Fitting an antibody Fv to a Tail Collar domain protein

The chemical problem at this site was how to cover a mixed surface, where helical turns and loops placed greasy side chains among polar groups and exposed backbone. Burying a nonpolar group is generally favorable, whereas burying a polar one costs it its water and calls for a hydrogen bond in return. The target was a Tail Collar domain protein from Pseudomonadota, possibly a single domain of a larger chain, and the binder was an antibody Fv. All structures and binding outcomes here came from computer prediction, and none was measured.

Target sequence: MDPILGMIALFSFPFQMEGWAPCDGRLLPIMQYQALYSLMGTTYGGDGQSTFGIPKMAAPAQGMSYQIALNGVYPQRA

Starting Fv: VH: QVQLQQSGPELVRPGVSVKISCKGSGYTFTRYAMHWVKQSHAESLEWIGVIFTLVGRTNYNQKFKDKATMTVDISSSTAYLELARLTSEDSAIYYCARSPLTRPALDYWGQGTLVTVSS VL: DIVMTQTPKFLLVSAGDKVTITCKASQSIGNYLTWYQQKPGQSPKLLIYYASKRHTGVPDRFTGSGYGTDFTFTISTVQAEDLAVYFCQQVSQFPYTFGGGTKVEIK

Modelled complex:
């Protein structure tokens, strides 16, 4: 089952999953993640020309991580 | 069969605004970005901007930020370009063109809309 | 803004000739370069994306290469139907910018 693009989930391990990124506030290149950019814009930072940011979310316990899906099913509006 | 159908030519006086339409068909409108491109001469293409159709998020070329406004109407699968306070320098052919969200290549173009600003 | 310098501006060639067009970016754009063809009276048409990938239906005689700042577009054996203006465009960052175009005429 594919995630929905931009979905945020909590995992019980700290390592980065393939196709996901930890929600650590990092910047991503727009040219590689245009579909995610189209949803989020620069809400969480970035220059809006070459970069945009993802949320920064502290994990609730040591050894856990919030991660955002960098790939997935493009959402539809209700 | 993907098609981008633009509205017809405009002959307008200086100082007036014009709104060009671009209707997409043959594909899911909200899954592609729409770009607008100005052609002043046969050898002059300028990127005006992109609108990401699902959310309506725009990125404008700074040169056009006070001239151009891009919008979409998802229900009719139509993108719009409004050009404000026209001068003779705005006389050009204006194209809409779509790109996949996976790559910013303009894979289908509209037929173009000629805008002529008469003195 | 990233400036795309496209050369030559004009080529007059015979059918069967090899055509070479170059684009130079003012800073590195990786492989984020596209090539378009615009025949007289028509809209532009995508030929090459990611510097070297042919779009669906584009004949083998059209090729692209390059990485970083220097890019080359080639028509290996030009045909009469290839009379057009050719444009490069960088798509690595906003604003996307076009080269100045190359008019190819067939004698």
């Amino acid at each position: 089952m594919d995630p929905i693009l931009g979905m945020i989930a909590l995992f019980s391990f700290p390592f980065q999953m393939e196709g996901w990124a930890p929600c650590d506030g990092r910047l991503l290149p727009i040219m590689q993640y245009q579909a995610l950019y189209s949803l989020m814009g620069t809400t969480y930072g970035g220059d809006g020309q070459s970069t945009f940011g993802i949320p920064k979310m502290a994990a609730p316990a040591q050894g856990m991580s919030y991660q955002i899906a960098l790939n997935g099913v493009y959402p539809q509006r209700a | 069969q993907v098609q981008l159908q633009q509205s017809g030519p405009e002959l307008v006086r200086p100082g007036v605004s014009v709104k060009i339409s671009c209707k997409g068909s043959g594909y899911t409108f909200t899954r592609y970005a729409m770009h607008w491109v100005k052609q002043s001469h046969a050898e002059s293409l300028e990127w005006i901007g992109v609108i990401f159709t699902l959310v309506g998020r725009t990125n404008y070329n700074q040169k056009f930020k006070d001239k151009a406004t891009m919008t979409v109407d998802i229900s009719s699968s139509t993108a719009y370009l409004e050009l404000a306070r026209l001068t003779s320098e705005d006389s050009a052919i204006y194209y809409c063109a779509r790109s996949p969200l996976t790559r910013p290549a303009l894979d289908y173009w509209g037929q173009g809309t000629l805008v002529t600003v008469s003195s | 803004d990233i400036v795309m310098t496209q050369t030559p501006k004009f080529l007059l060639v015979s059918a069967g000739d090899k055509v070479t067009i170059t684009c130079k970016a003012s800073q590195s754009i990786g492989n984020y370069l596209t090539w378009y063809q615009q025949k007289p009276g028509q809209s532009p048409k995508l030929l090459i994306y990611y510097a070297s990938k042919r779009h669906t239906g584009v004949p083998d005689r059209f090729t692209g290469s390059g990485y970083g700042t220097d890019f080359t577009f080639t028509i290996s054996t030009v045909q009469a139907e290839d009379l057009a203006v050719y444009f490069c465009q960088q798509v690595s960052q906003f604003p996307y910018t076009f080269g100045g175009g190359t008019k190819v005429e067939i004698k």

Numbering is sequential along each chain and follows no antibody scheme. Binder residues are labelled VH or VL, and unlabelled residues belong to the target. Each step was built on, and compared with, the baseline, meaning the best design up to that point.

In the starting model, CDR-H2 lay along the target from Tyr37 to Gly41 and reached across to Tyr74, Pro75 and Arg77. CDR-H3 met Ala35 and Tyr74, while VL faced Ile30, Met31, Gln49 and Ser50.

Step 1 changed VL phenylalanine 94 to asparagine, which seemed in the prediction to leave affinity far lower. The phenylalanine, in CDR-L3, had rested against Ile30 and Gln49 and shared a backbone hydrogen bond with Gln49. Asparagine still touched Gln49 but kept neither that bond nor the Ile30 contact. VH Asn59 also parted from Tyr37 and VH Val55 from Leu39, although VH Pro104 picked up Met31. A small amide was probably a poor replacement for a ring on this nonpolar patch. The baseline stood.

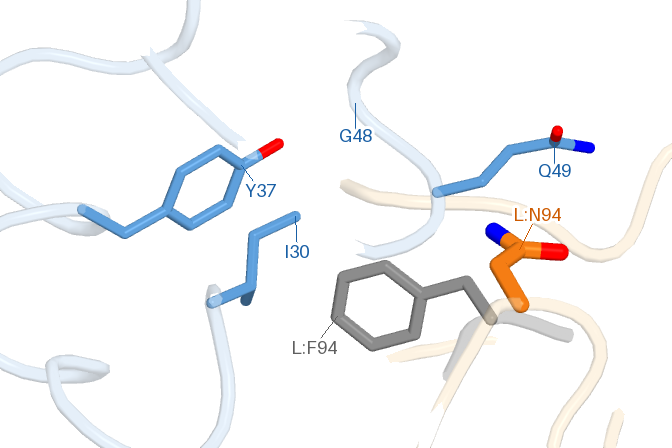
VL phenylalanine 94 to asparagine beside Ile30, Tyr37, Gly48 and Gln49, with the old side chain in gray, the new one in orange and target residues in blue. Throughout, dashed lines are the polar contacts of just the one model drawn; a bond that most other predictions lack is treated as absent in the text.

Step 2 took VH leucine 101 to glycine, and this variant's affinity was estimated to be far below the baseline's. From CDR-H3, leucine had spanned Ala35 and Tyr74. Glycine only grazed Gln34 and Ala35, and VH Val55 lost Leu39. Removing the side chain presumably left a hydrophobic space unfilled and may have loosened the loop as well, so leucine stayed.

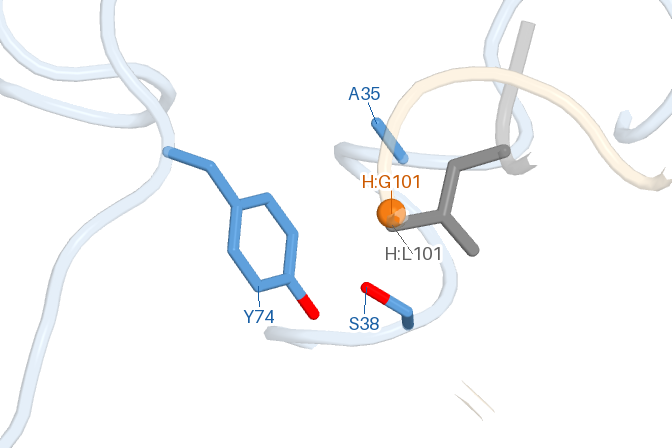
VH leucine 101 to glycine, shown with Ala35, Ser38 and Tyr74.

In step 3, VH arginine 31 to phenylalanine was predicted to be about neutral for binding. This CDR-H1 arginine had only brushed Tyr74, whereas the ring settled against both Tyr74 and Gln76. The added contact brought no clear benefit, perhaps because it lay at the rim of the site, and the mutation was not kept.

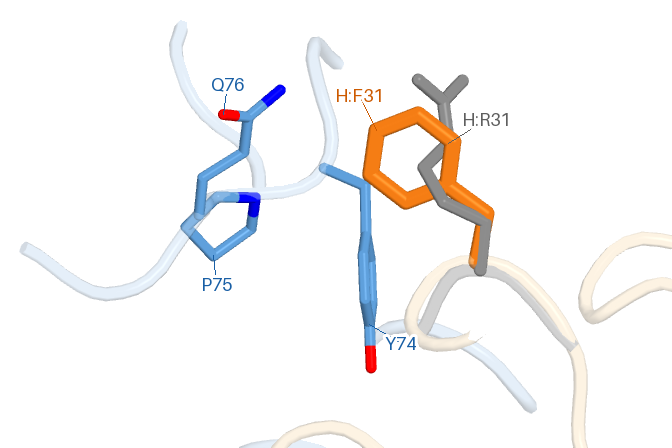
VH arginine 31 to phenylalanine near Tyr74, Pro75 and Gln76.

Step 4 was VH threonine 30 to valine: predicted binding held steady. The two side chains have nearly the same shape, and each made only glancing contact with Tyr74 from CDR-H1. Trading a hydroxyl for a methyl apparently mattered little so far out, and the baseline was unchanged.

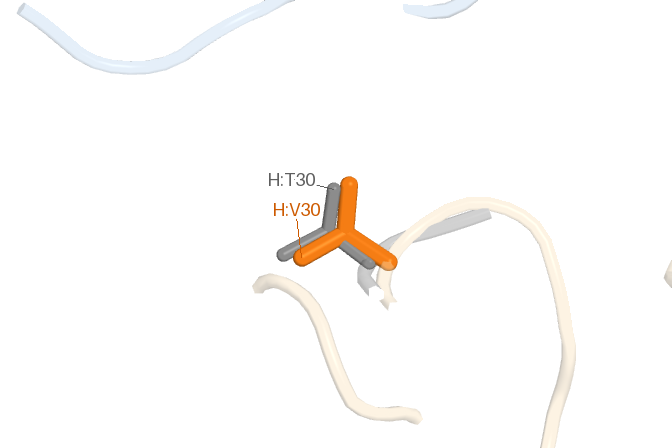
VH threonine 30 to valine, with no target residue near enough to draw.

When VH valine 55 to threonine was introduced in step 5, binding was predicted to improve. Valine, in CDR-H2, had leaned on Leu39. Threonine preserved that contact and added a hydrogen bond to the backbone of Ser38. Nearby, VH Arg57 gave up its own bond to that backbone and its contact with Tyr37, instead meeting Met40 and hydrogen bonding to Thr43. Threonine likely suited the spot because it offered a methyl to the leucine and a hydroxyl to the main chain, though the arginine's shift may have contributed. This design became the baseline.

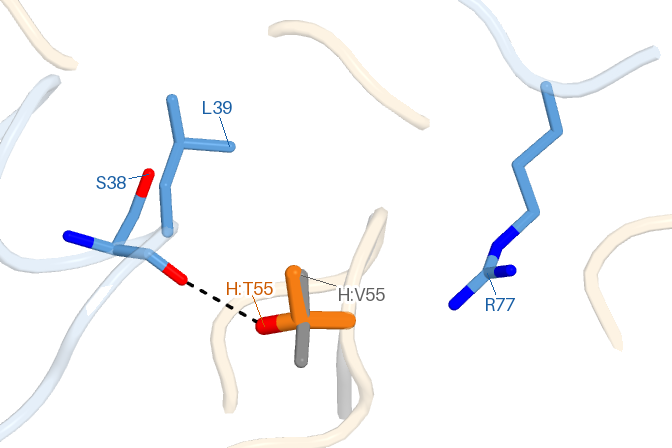
VH valine 55 to threonine with Ser38, Leu39 and Arg77.

With VH arginine 57 to isoleucine in step 6, modelled binding improved. Arginine had stretched over Leu39, Met40 and Gly41, hydrogen bonding to the Leu39 backbone and to Thr43. Isoleucine covered the same stretch without those bonds. VH Leu54 gained contact with Pro75, while VH Asn59 stopped lying against Tyr37 but kept its hydrogen bond to it. The arginine's bonds may not have repaid the cost of confining a long, charged side chain on a largely nonpolar surface. Isoleucine joined VH Thr55 in the baseline.

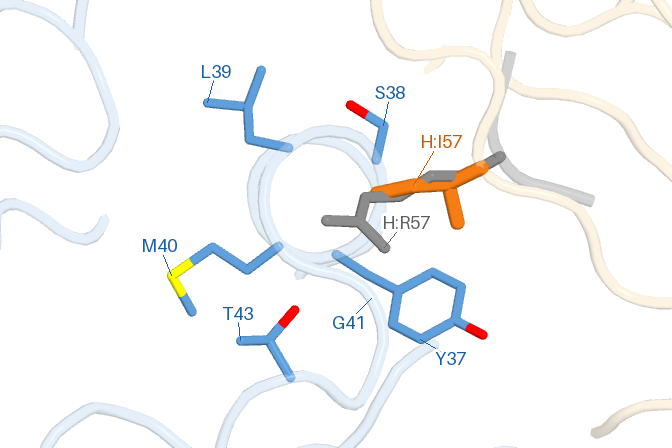
VH arginine 57 to isoleucine, shown with target residues Tyr37 through Gly41 and Thr43.

Step 7 paired VH leucine 101 to threonine with VL phenylalanine 94 to alanine, and together they appeared to leave predicted affinity far lower. Threonine still reached Ala35 and Tyr74 and added a backbone hydrogen bond with Ala35. Alanine bonded to Gln49 through its main chain but lacked the ring's contacts with Ile30 and, in this baseline, Tyr37. VH Asn59 lost its bond to Tyr37 too. The new polar contacts did not seem to make up for the missing hydrophobic bulk, but the loss could not be divided between the mutations. Neither was kept.

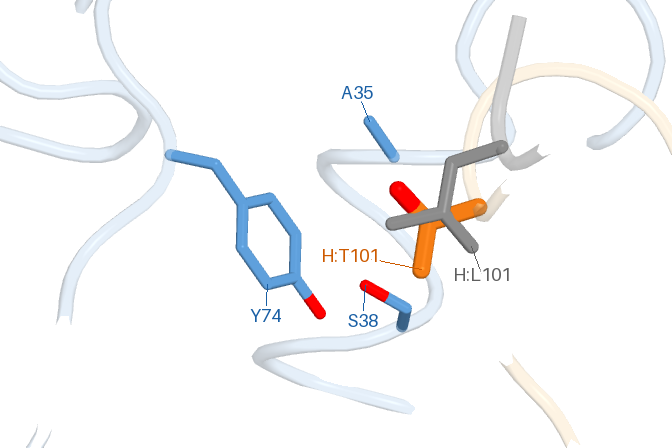
VH leucine 101 to threonine among Ala35, Ser38 and Tyr74.

Step 8 changed VH leucine 54 to histidine, giving an estimated affinity below that of the baseline. This CDR-H2 leucine had nestled against Tyr74, Pro75 and Arg77, with its backbone hydrogen bonded to Arg77. Histidine retained that bond and the contacts with Tyr74 and Arg77, added Gln76, and exchanged packing against Pro75 for a hydrogen bond to its backbone. VH Ile57 came away from Leu39. A polar ring probably cost more to bury here than the new bond returned, and leucine remained.

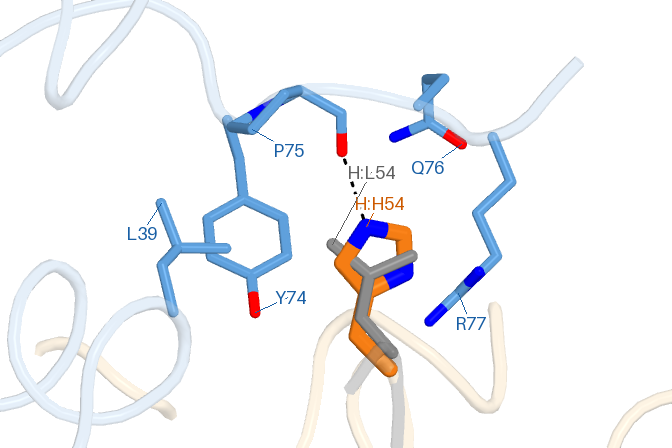
VH leucine 54 to histidine with Leu39, Tyr74, Pro75, Gln76 and Arg77.

In step 9, VH arginine 31 to lysine was judged by the prediction to be roughly neutral. Both positively charged side chains merely skimmed Tyr74 and Gln76. Taken with the earlier phenylalanine, this suggested a tolerant position on the edge of the interface. The baseline kept arginine.

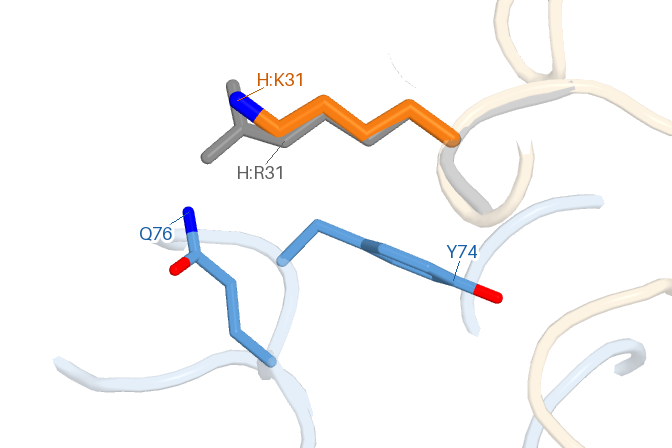
VH arginine 31 to lysine next to Tyr74 and Gln76.

Step 10 combined VH threonine 53 to proline with VH alanine 105 to methionine: computed binding improved over the baseline. Neither position, in CDR-H2 and CDR-H3 respectively, made lasting contact with the target before or after. Other residues moved in, however, with VH Leu101 reaching Ser38 and both VH Pro104 and VL Phe94 meeting Met31. Proline may have stiffened its loop, or methionine may have filled space within the Fv, but the contacts did not establish a cause and neither mutation was tried alone. Both were carried forward.

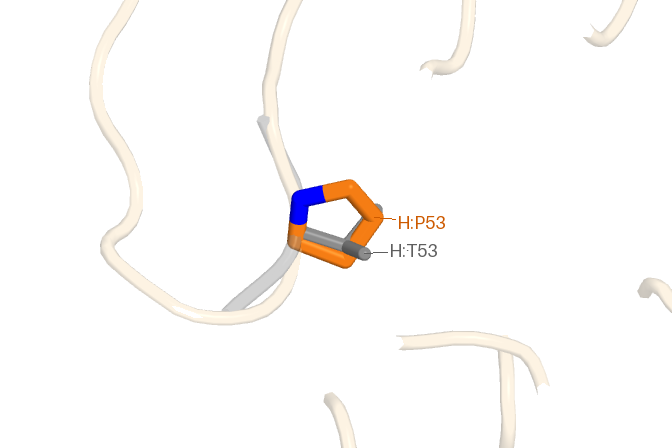
VH threonine 53 to proline, where no target residue lies close enough to be shown.

When step 11 introduced VH asparagine 59 to histidine and VL glutamine 93 to isoleucine, binding was expected to weaken greatly. Asparagine, in CDR-H2, had hydrogen bonded to Tyr37 and the Gly48 backbone. Histidine kept the Gly48 bond and touched Gln49 but lost Tyr37. Isoleucine, in CDR-L3, added Gln49 to the glutamine's contact with Ser50. VL Tyr96 gained a bond to Gln34, while VL Phe94 left Tyr37 and VH Leu101 left Ser38. A weaker hold on Tyr37 was one plausible cause, and a greasy side chain against a polar loop was another. Both mutations were dropped.

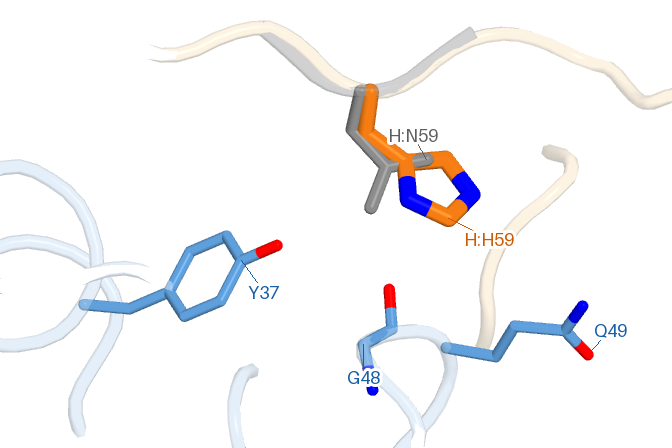
VH asparagine 59 to histidine beside Tyr37, Gly48 and Gln49.

With VL phenylalanine 94 to threonine in step 12, predicted binding weakened. The ring had by then been touching Ile30, Met31 and Tyr37. Threonine lost these contacts, though it kept the backbone pairing with Gln49 and made further hydrogen bonds to Gln49 and the Gly48 backbone. VH Leu101 gained a backbone bond to Gln34 but lost Ser38, and VL Tyr96 slipped off Met31. The polar contacts may have softened the loss of the ring without replacing it, and phenylalanine was retained.

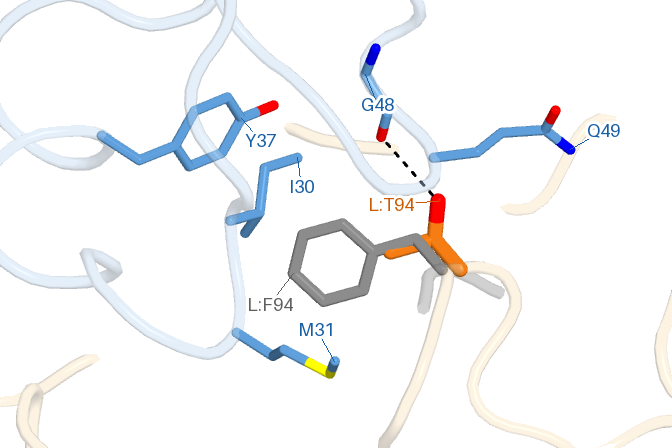
VL phenylalanine 94 to threonine with Ile30, Met31, Tyr37, Gly48 and Gln49.

Step 13 brought together VL tyrosine 32 to arginine and VL phenylalanine 94 to valine, which seemed to leave modelled affinity much lower. In CDR-L1, arginine lay against Met31 as tyrosine had. Valine held on to Gln49 but did not reach Ile30, Met31 or Tyr37. VH Pro104 and VL Tyr96 lost Met31, and VH Leu101 lost Ser38, while new VH contacts formed with Gln34, Ala35 and Gln76. Valine was probably too short despite being nonpolar, although the arginine's share of the loss was unknown. The baseline stood.

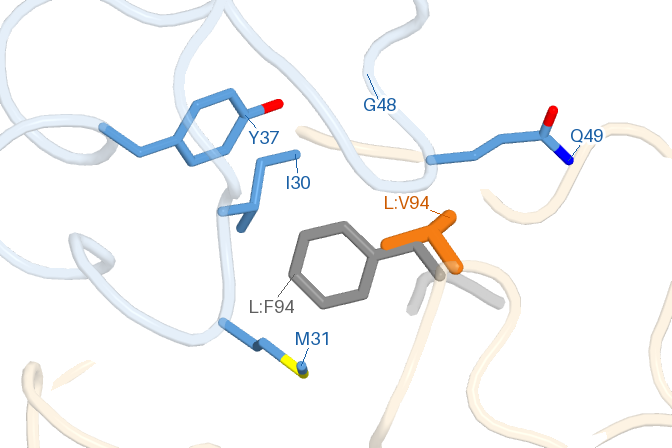
VL phenylalanine 94 to valine, drawn with Ile30, Met31, Tyr37, Gly48 and Gln49.

Step 14 took VH leucine 54 to phenylalanine, and the estimated affinity stayed close to the baseline's. The ring preserved leucine's contacts with Tyr74, Pro75 and Arg77, including the backbone hydrogen bond, and extended to Leu39 and Gln76. VH Arg31 also closed on Tyr74. Set beside histidine, this suggested that nonpolar character mattered more here than extra size. Leucine was left in place.

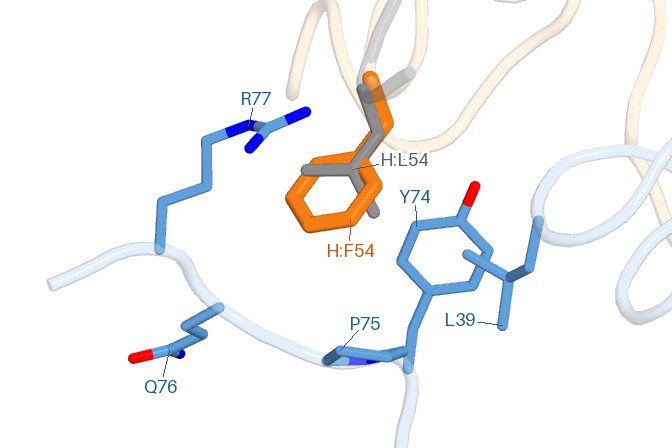
VH leucine 54 to phenylalanine among Leu39, Tyr74, Pro75, Gln76 and Arg77.

In step 15, VL phenylalanine 94 to glutamine was predicted to be severely detrimental to binding. Glutamine made only faint contact with Gly48 and Gln49, giving up Ile30, Met31, Tyr37 and the backbone pairing with Gln49. VL Gln93 lost Ser50 and VH Leu101 lost Ser38. Like asparagine, this amide apparently could neither cover the hydrophobic patch nor hold the loop against the target, and it was not kept.

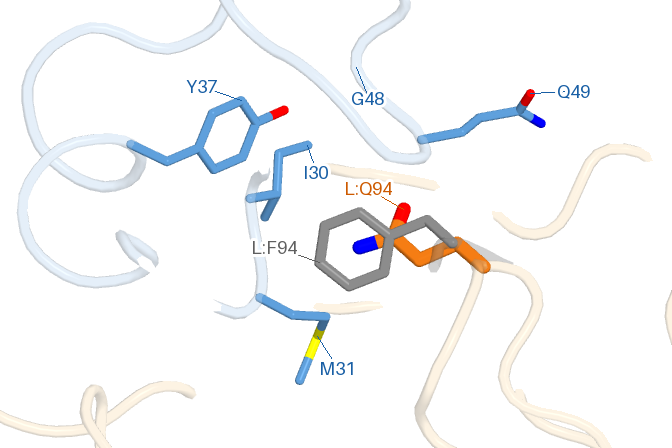
VL phenylalanine 94 to glutamine near Ile30, Met31, Tyr37, Gly48 and Gln49.

The best design overall was the one from step 10, carrying threonine 53 to proline, valine 55 to threonine, arginine 57 to isoleucine and alanine 105 to methionine, all in VH. It was predicted to bind far better than the starting Fv, and its interface was modelled with confidence.

Final Fv: VH: QVQLQQSGPELVRPGVSVKISCKGSGYTFTRYAMHWVKQSHAESLEWIGVIFPLTGITNYNQKFKDKATMTVDISSSTAYLELARLTSEDSAIYYCARSPLTRPMLDYWGQGTLVTVSS VL: DIVMTQTPKFLLVSAGDKVTITCKASQSIGNYLTWYQQKPGQSPKLLIYYASKRHTGVPDRFTGSGYGTDFTFTISTVQAEDLAVYFCQQVSQFPYTFGGGTKVEIK

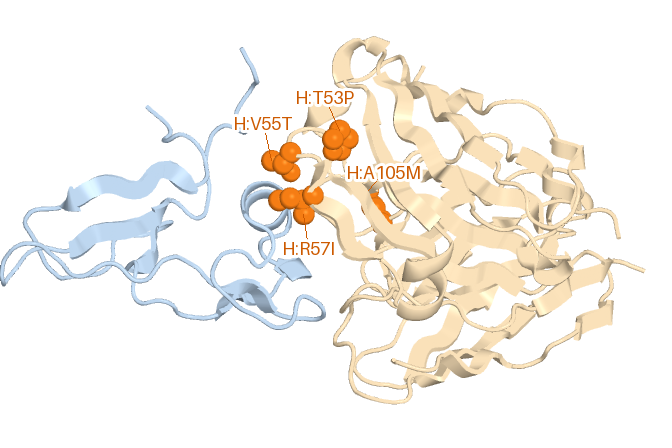
The final complex, with the target in pale blue, the binder in pale orange and the side chains that differ from the start as orange spheres.

The predictions favored a binder that covered this target's nonpolar patches with side chains of sufficient reach. That meant phenylalanine at VL 94 against Ile30, Met31 and Tyr37, leucine at VH 101 across Ala35, Ser38 and Tyr74, leucine or phenylalanine at VH 54 by Tyr74, Pro75 and Arg77, and isoleucine at VH 57 over Leu39 to Gly41. They favored a small polar group where it had a ready partner, as with VH Thr55 at the Ser38 backbone. VH Asn59, bridging Tyr37 and Gly48, looked worth keeping along with VL Gln93 and VL Tyr32, though these were changed only in pairs. VH Pro53 and VH Met105 helped as a pair, apparently indirectly, while VH 30 and VH 31 were indifferent to the mutations tried. The predictions argued against smaller or polar residues at VL 94, glycine at VH 101 and histidine at VH 54, and more broadly against giving up hydrophobic coverage for extra hydrogen bonds.